Side-chain swaps in a nanobody against a ribonuclease P protein

Target, the ribonuclease P protein component of Chlamydiifrater, or possibly one domain of it: MSSFSLPKKFRILKRKQFLYTQRQGTCFRGRQALFYVTLSKKSSARLGITVSKKFGKAVARNSFKRKVREAFRHSRPSLPSCSIVVMPQSSSVMPSVQSLFDDFLNCIPKIKQMNLDSCSRNSTPDL

Starting nanobody (VHH): QVQLQESGGGLVQAGGSLRLSCAASGNTSGIYIMGWYRQAPGKEREFVAAISKSGSTGYADSVKGRFTISRDNAKNTVYLQMNSLKPEDTAVYYCASFNPDYWGQGTQVTVSS

Predicted complex (target, then binder):
């Protein structure tokens, strides 16, 4: 019950912001998930989840969403203000809550680097 | 069943330091994430820091740069090094584990001006 109940203030509510983040966000690769991130001036990190039908049936897709919400619930207080859209990295693999929690925490320095790059206006070297 | 026992709290002057410890005992093999929350009188309990078994860490903005969480997996013990303490840090500090959730009984930290 509680793992499905993420308060609205921590969710990406506007479809325009959701799609912008998914399409234009910086992509960070976790072990079993992809994280698309845009910087935000909101008071906290906000979550969106995209799971294609290729990932599986509704039960599997809902299970992925539940695990992501649980991991986000525990990591959110540590995250910078940003919009994050999460999706499966592989359509056949169900990630663990533990792996997703680590991925959220490992995004923190990467998101902070996005802030620094934006402030400096410098292009990063070709990687 | 898991028991969490905090220690290291006390009274300290502003600008000082304290180190909290949290020892986990019982069936601890399933505990992946441990952390610290705090509650000041009349306030809601708030997140302080968390660490995973693999060493990934997260911090509340109010404590970044001043507090450091660390972990000794062999001892099932988590530490919170608190530096540059402010009167605003005065609270009962609770150790917690996540998934499943367990809580300690808390240790008082009082920072005098």
């Amino acid at each position: 019950m509680s793992s499905f109940s993420l308060p609205k203030k921590f969710r990406i509510l506007k479809r325009k912001q959701f799609l912008y983040t998914q399409r234009q966000g910086t992509c960070f690769r976790g072990r079993q998930a992809l994280f698309y991130v845009t910087l935000s001036k909101k008071s906290s990190a906000r979550l969106g989840i995209t799971v294609s039908k290729k990932f599986g049936k509704a039960v599997a897709r809902n299970s992925f969403k539940r695990k992501v919400r649980e991991a986000f619930r525990h990591s959110r207080p540590s995250l910078p203000s940003c919009s994050i859209v999460v999706m499966p990295q592989s359509s056949s693999v169900m990630p663990s809550v533990q792996s997703l929690f680590d991925d959220f925490l490992n995004c923190i320095p990467k998101i902070k680097q996005m802030n620094l790059d934006s402030c400096s206006r410098n292009s990063t070297p070709d990687l | 069943q898991v028991q969490l026992q905090e220690s290291g709290g006390g009274l300290v002057q502003a600008g000082g330091s304290l180190r909290l410890s949290c020892a986990a005992s019982g069936n601890t093999s399933g505990i992946y994430i441990m952390g610290w929350y705090r509650q000041a009188p009349g306030k809601e309990r708030e997140f302080v820091a968390a660490i995973s078994k693999s060493g990934s860490t997260g911090y509340a903005d109010s404590v970044k740069g001043r507090f450091t969480i660390s972990r000794d997996n062999a001892k099932n013990t988590v530490y919170l090094q608190m530096n540059s303490l402010k009167p605003e840090d005065t609270a009962v500090y609770y150790c917690a584990s996540f998934n499943p959730d367990y809580w300690g009984q808390g240790t008082q930290v009082t920072v005098s001006s």

The site on the target spans two helical stretches, one bearing His74, Ser75, Pro77 and Ser78, the other Val97, Gln98, Phe101, Asp102, Leu105, Asn106, Ile108 and Lys112, with Arg31 in a loop. Numbering is sequential along each chain rather than by an antibody scheme, and every swap is in the nanobody. All structures and binding changes are computed predictions, not measurements. Each design is built on and compared with the current lead, initially the starting sequence, which has no reliable bound pose.

Design 1. With p.Ser54Phe in CDR2, the modelled interface deteriorates. Neither the small hydroxyl nor the aromatic ring yields a dependable pose, so there are no contacts to explain the difference. The starting sequence remains the current lead.

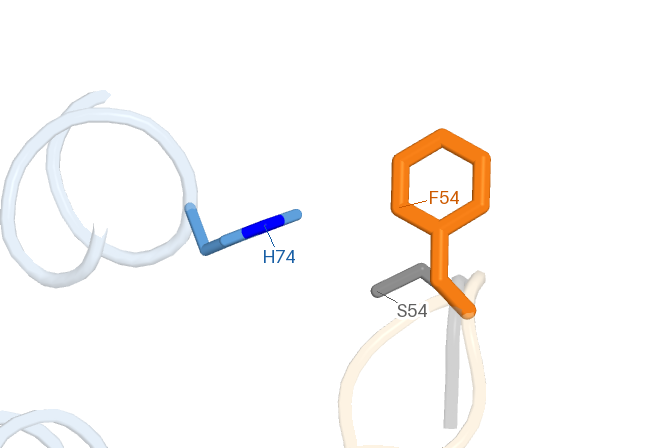
p.Ser54Phe near target His74, with the old binder laid onto the new pose; close-ups show old side chains in gray, new ones in orange and target residues in blue. In every panel, a dashed line is a polar contact in that particular model; the discussion ignores those that don't recur across predictions.

Design 2. Combining p.Tyr32Ser in CDR1 with p.Ser54Arg is expected to enhance affinity greatly. A defined pose appears, with Ser32 resting against target Gln98. Arg54 forms a salt bridge with target Asp102, although it also approaches the positive charge of target Arg31. Removing a bulky ring and adding a charge pair could each help, and this comparison cannot separate them. Both swaps are carried forward.

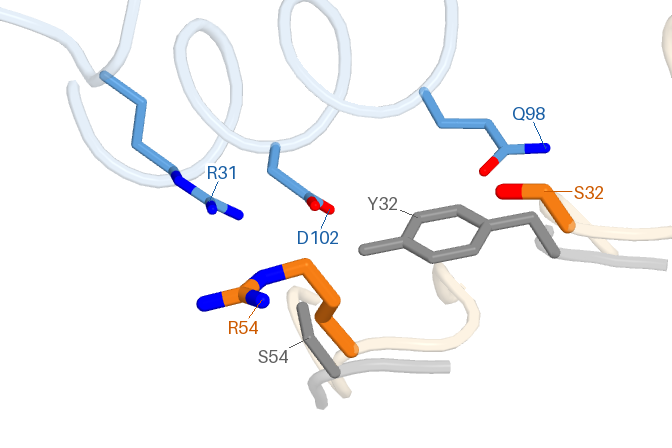
p.Tyr32Ser and p.Ser54Arg with target Arg31, Gln98 and Asp102.

Design 3. The CDR2 pair p.Arg54Tyr and p.Thr57Val makes the modelled interaction much weaker, and the pose becomes unreliable. Tyrosine cannot reproduce the salt bridge to target Asp102, while valine removes the hydroxyl from a residue that only grazes target Leu105. An aromatic ring may fit poorly at position 54, as design 1 also suggests. Neither swap is kept.

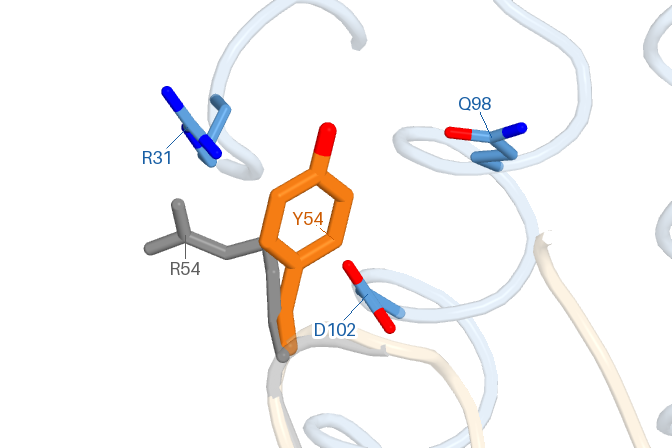
p.Arg54Tyr laid onto the earlier pose, with target Arg31, Gln98 and Asp102.

Design 4. With p.Ile33Gln in CDR1 and p.Ile51Trp and p.Gly58Ala in CDR2, the modelled interface deteriorates sharply and no clear pose remains. In the current lead, Ile33 lies against target Phe101, Ile51 brushes that ring, and Gly58 skims target Ser78 and Leu105. Polarity beside the ring or extra bulk in CDR2 could be responsible. All are discarded.

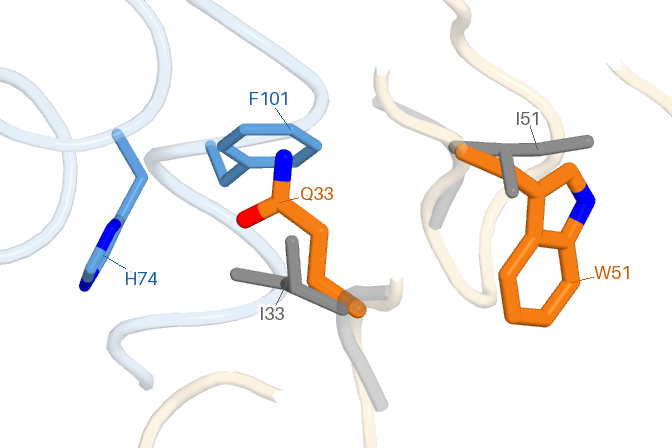
p.Ile33Gln and p.Ile51Trp laid onto the earlier pose, with target His74 and Phe101.

Design 5. Introducing p.Ser56Gly and p.Tyr59Arg into CDR2 is expected to reduce affinity greatly, and the nanobody loses its defined placement. Glycine removes a side chain from a residue that hydrogen-bonds to target Asp102 and contacts Leu105. Tyr59 bonds to target Ser78 through the backbone, which arginine could in principle preserve, but its charge may be unwelcome. The current lead stands.

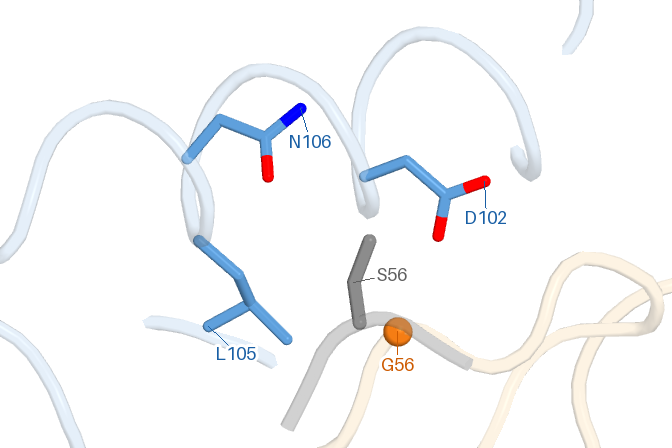
p.Ser56Gly with target Asp102, Leu105 and Asn106.

Design 6. The single CDR2 swap p.Ala50His makes the modelled interaction stronger. Alanine scarcely reaches target Phe101, whereas histidine packs against target Ser75, Ser78, Phe101 and Leu105 and hydrogen-bonds to Ser78 and the His74 backbone. The imidazole appears to fill the space between the helical stretches while satisfying its polar edge, outweighing the loss of the backbone bond between Tyr59 and target Ser78. This becomes the current lead.

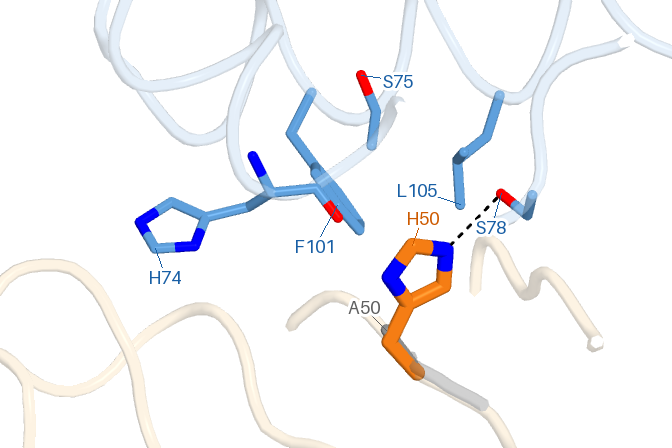
p.Ala50His with target His74, Ser75, Ser78, Phe101 and Leu105.

Design 7. Together, p.Ser32Asp, p.Arg54Ser and the CDR3 swap p.Asn99Asp make the modelled interface deteriorate severely, leaving no trustworthy pose. In the current lead, these positions contact target Gln98, Asp102 and Val97, respectively. Adding carboxylates while removing a positive charge may be unfavorable near the acidic Asp102. The swaps are dropped.

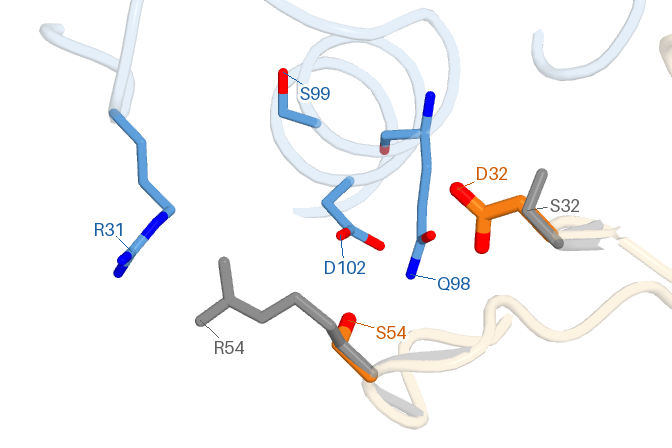
p.Ser32Asp and p.Arg54Ser laid onto the earlier pose, with target Arg31, Gln98, Ser99 and Asp102.

Design 8. The CDR3 swap p.Phe98Leu leaves predicted affinity essentially unchanged. Leucine covers target His74 as phenylalanine does, and a backbone hydrogen bond to that residue appears without evident benefit. Hydrophobic bulk seems sufficient here, whether aromatic or aliphatic. Phe98 stays.

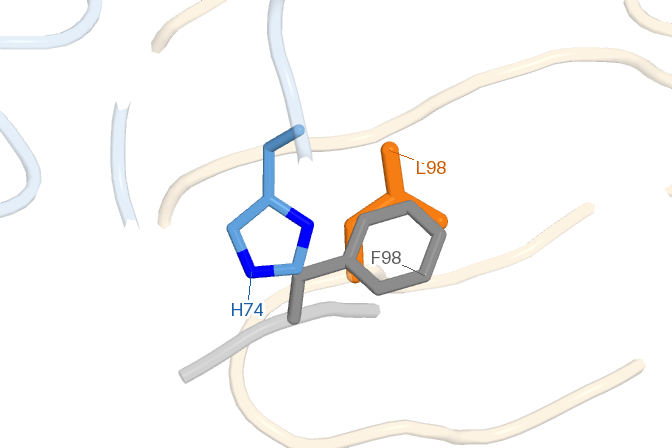
p.Phe98Leu with target His74.

Design 9. With p.Gly58Pro, the modelled interaction gets far weaker and the pose is no longer dependable. Gly58 only lightly touches target Ser78 and Leu105, so lost contacts explain little. Proline adds bulk and restricts the backbone, and the alanine in design 4 is also consistent with a need for glycine's small size or flexibility. Glycine is retained.

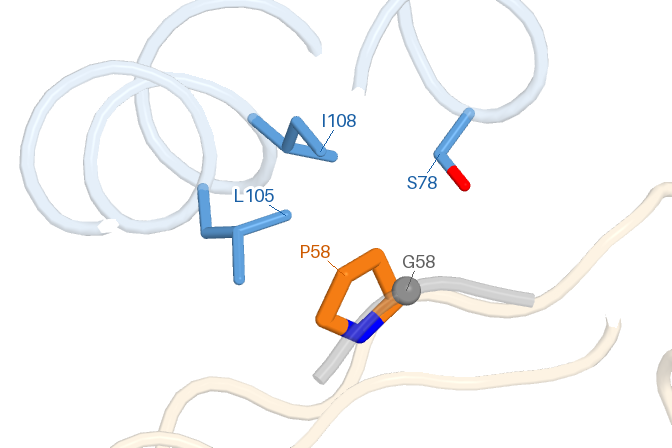
p.Gly58Pro with target Ser78, Leu105 and Ile108.

Design 10. The modelled interface holds steady with p.Thr57Ser. Threonine grazes target Leu105, and serine grazes both Leu105 and Ile108. The lost methyl group appears to matter little at this peripheral position, and the current lead keeps Thr57.

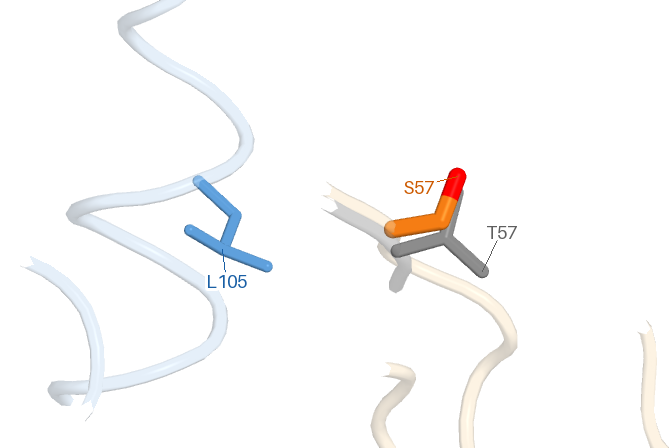
p.Thr57Ser with target Leu105.

Design 11. Pairing p.Ser32Asp with p.Arg54Ser is expected to reduce affinity substantially. A pose survives, in which Asp32 still lies against target Gln98 and Ser54 hydrogen-bonds to target Asp102. These contacts do not account for so large a decline, though the added negative charge might. The pair is not adopted.

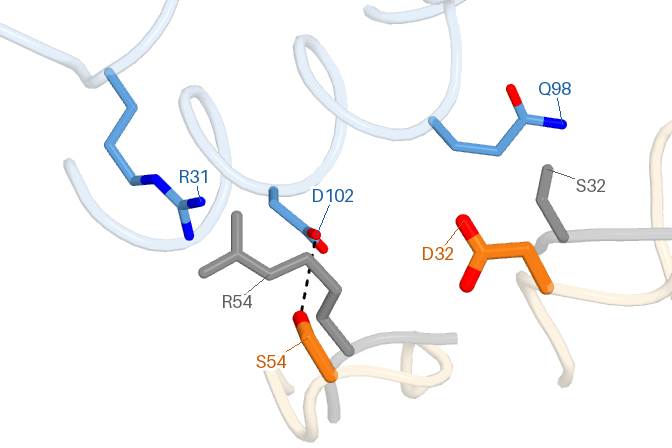
p.Ser32Asp and p.Arg54Ser with target Arg31, Gln98 and Asp102.

Design 12. On its own, p.Ser32Asp makes the modelled interaction much weaker, with no reliable pose. This swap is therefore sufficient for a decline like those of designs 7 and 11. Where serine sits against target Gln98, a carboxylate may be costly to shield from water or be repelled by target Asp102. Ser32 stays.

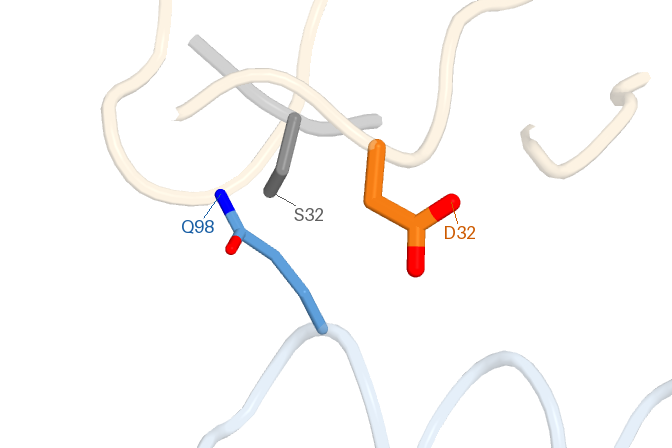
p.Ser32Asp with target Gln98.

Design 13. Under the reversions p.His50Ala and p.Arg54Ser, the modelled interface deteriorates. Alanine gives up the histidine's hydrogen bonds and nearly all its packing, while Ser54 hydrogen-bonds to target Asp102. This sequence differs from the start only by p.Tyr32Ser yet has a defined pose, so that swap alone suffices to establish one. The current lead is unchanged.

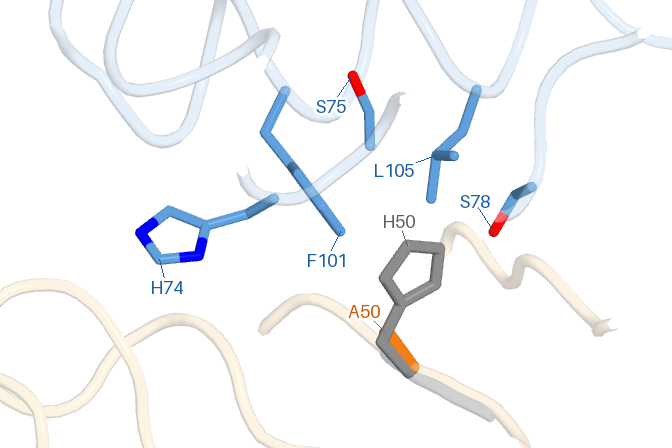
p.His50Ala with target His74, Ser75, Ser78, Phe101 and Leu105.

Design 14. Alone, p.Arg54Ser has no appreciable effect on predicted affinity. Serine replaces arginine's packing against target Asp102 with a hydrogen bond and avoids the like charge of target Arg31, effects that plausibly balance. The decline in design 13 thus points to the loss of His50. Arg54 remains in the current lead.

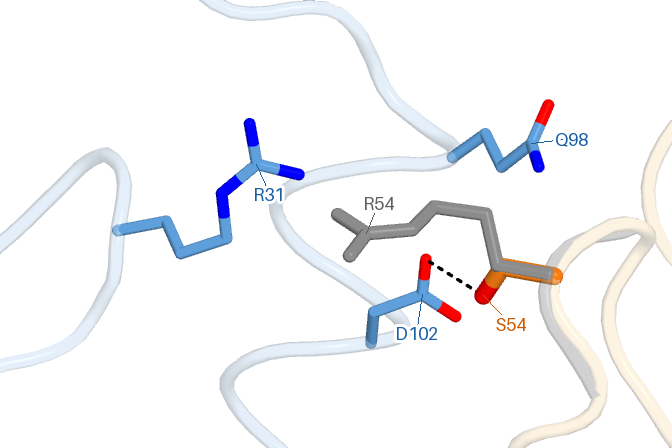
p.Arg54Ser with target Arg31, Gln98 and Asp102.

Design 15. The swap p.His50Phe is expected to reduce affinity drastically, and no clear pose is found. Phenylalanine offers a somewhat larger ring that cannot hydrogen-bond to target Ser78 or the His74 backbone. Since even alanine supports a pose, burying these polar groups without partners, or crowding them, seems costlier than leaving the space unfilled. His50 is kept.

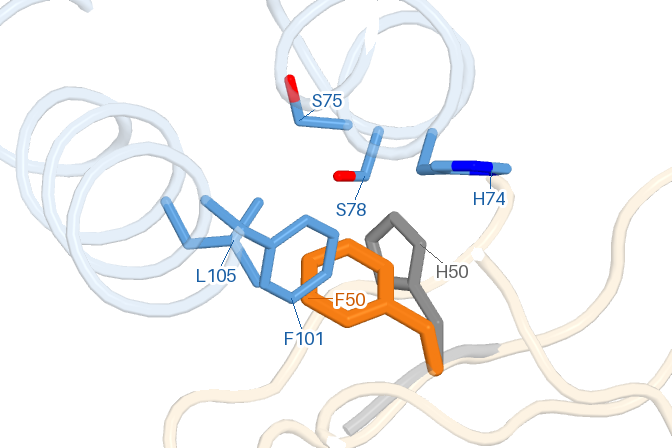
p.His50Phe laid onto the earlier pose, with target His74, Ser75, Ser78, Phe101 and Leu105.

Design 16. With p.Ser32Asn, the modelled interaction gets weaker, though less so than with aspartate. Contact with target Gln98 persists and does not explain the change. Taken with tyrosine and aspartate, the result suggests that this position prefers a small side chain and that negative charge adds a further penalty. Serine is retained.

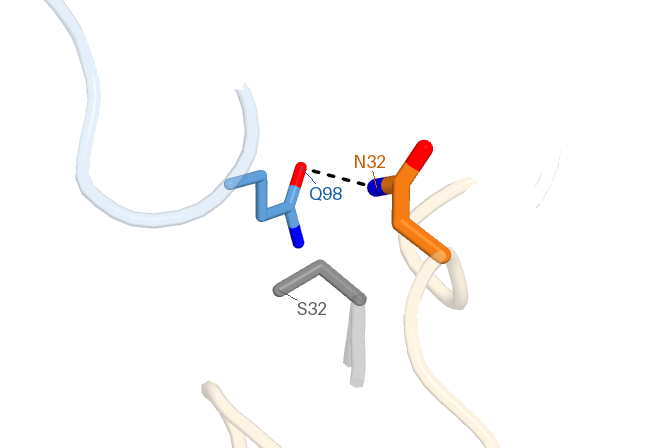
p.Ser32Asn with target Gln98.

Design 17. The modelled interface improves with p.Ser56His. Histidine preserves the serine's hydrogen bond to target Asp102 and its packing against Asp102 and Leu105, and extends both kinds of contact to Asn106. Nanobody Ser52 also settles against target Asp102. The longer polar side chain apparently reaches one turn further along the helix, and it joins the current lead.

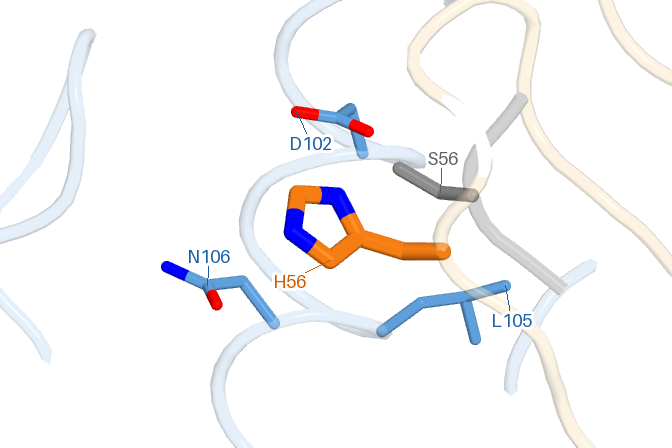
p.Ser56His with target Asp102, Leu105 and Asn106.

Design 18. The combination of p.Ile31Ser and p.Ile33Pro in CDR1 with p.Tyr59Asp is expected to enhance affinity. Pro33 keeps the isoleucine's contact with target Phe101 and adds Gln98, which Ser32 releases. Ser31 brushes target Gln98, where Ile31 had no consistent contact, and Asp59 grazes target Pro77 and Ser78 just as tyrosine did. Elsewhere, nanobody Phe98 meets target Phe101, and backbone hydrogen bonds link Arg54 to target Asp102 and Asn99 to target Gln98. The loops seem to seat more closely, although no single swap can be credited. All three are carried forward.

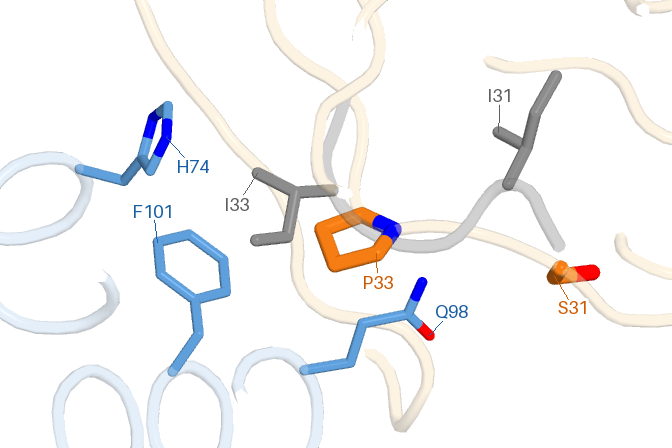
p.Ile31Ser and p.Ile33Pro with target His74, Gln98 and Phe101.

Design 19. With p.Ser31Asp and p.Asp59Gln, the modelled interaction gets weaker. Asp31 still skims target Gln98, Gln59 brushes target Ser78 but no longer Pro77, and the backbone bond between Arg54 and target Asp102 disappears. Negative charge near Gln98 may again be unfavorable, but either swap could be responsible. Neither is kept.

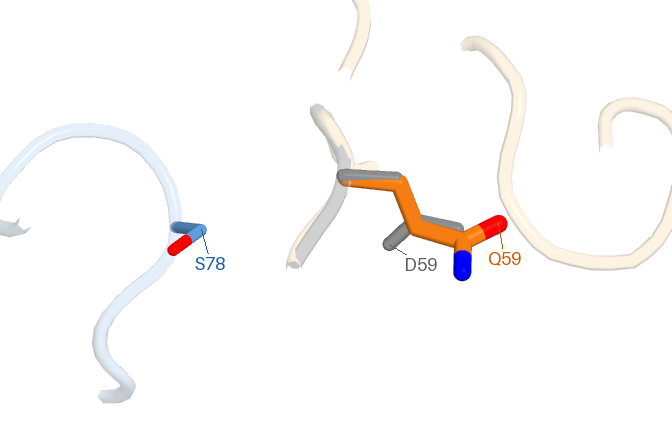
p.Asp59Gln with target Ser78.

The best design overall is design 18, with a confidently modelled interface and a predicted affinity far above that of the start. It carries p.Ile31Ser, p.Tyr32Ser, p.Ile33Pro, p.Ala50His, p.Ser54Arg, p.Ser56His and p.Tyr59Asp.

Its sequence is: QVQLQESGGGLVQAGGSLRLSCAASGNTSGSSPMGWYRQAPGKEREFVAHISKRGHTGDADSVKGRFTISRDNAKNTVYLQMNSLKPEDTAVYYCASFNPDYWGQGTQVTVSS

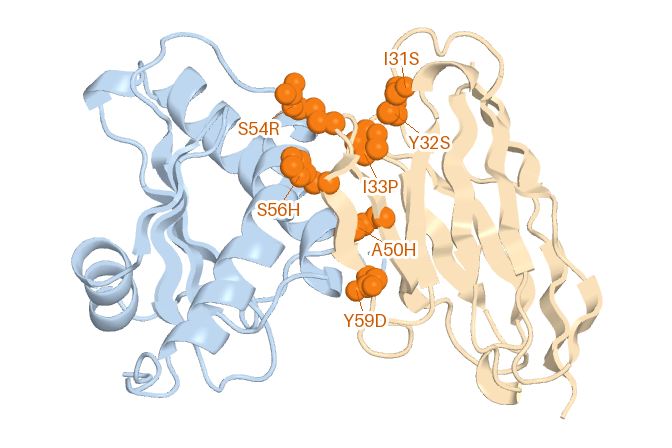
The final complex, with the target in pale blue, the nanobody in pale orange and side chains differing from the start as orange spheres.

The predictions favor a binder that surrounds target Phe101 with close packing and supplies polar partners beside it. Nanobody His50 does both, suggesting that this position needs a compact ring able to hydrogen-bond to target Ser78 and the His74 backbone. Pro33 and Phe98 add nonpolar cover over Phe101, and leucine was an acceptable alternative at position 98 in an earlier lead. Framework Phe47 rests on target Pro77 and Ser78, while Asn99 contacts target Val97 and Gln98.

Around target Asp102, the model favors hydrogen-bond donors: Ser52, and arginine or serine at position 54. Histidine is preferred at position 56, where its final contribution is packing against target Leu105 and Asn106. Positive charge is not clearly advantageous, as Arg54 lies near target Arg31 and framework Lys64 near target Lys112. Position 32 is best kept small and neutral, and position 58 as glycine. The predictions argue against aspartate or larger residues at 32, phenylalanine at 50, proline at 58 and, less conclusively, aromatic rings at 54.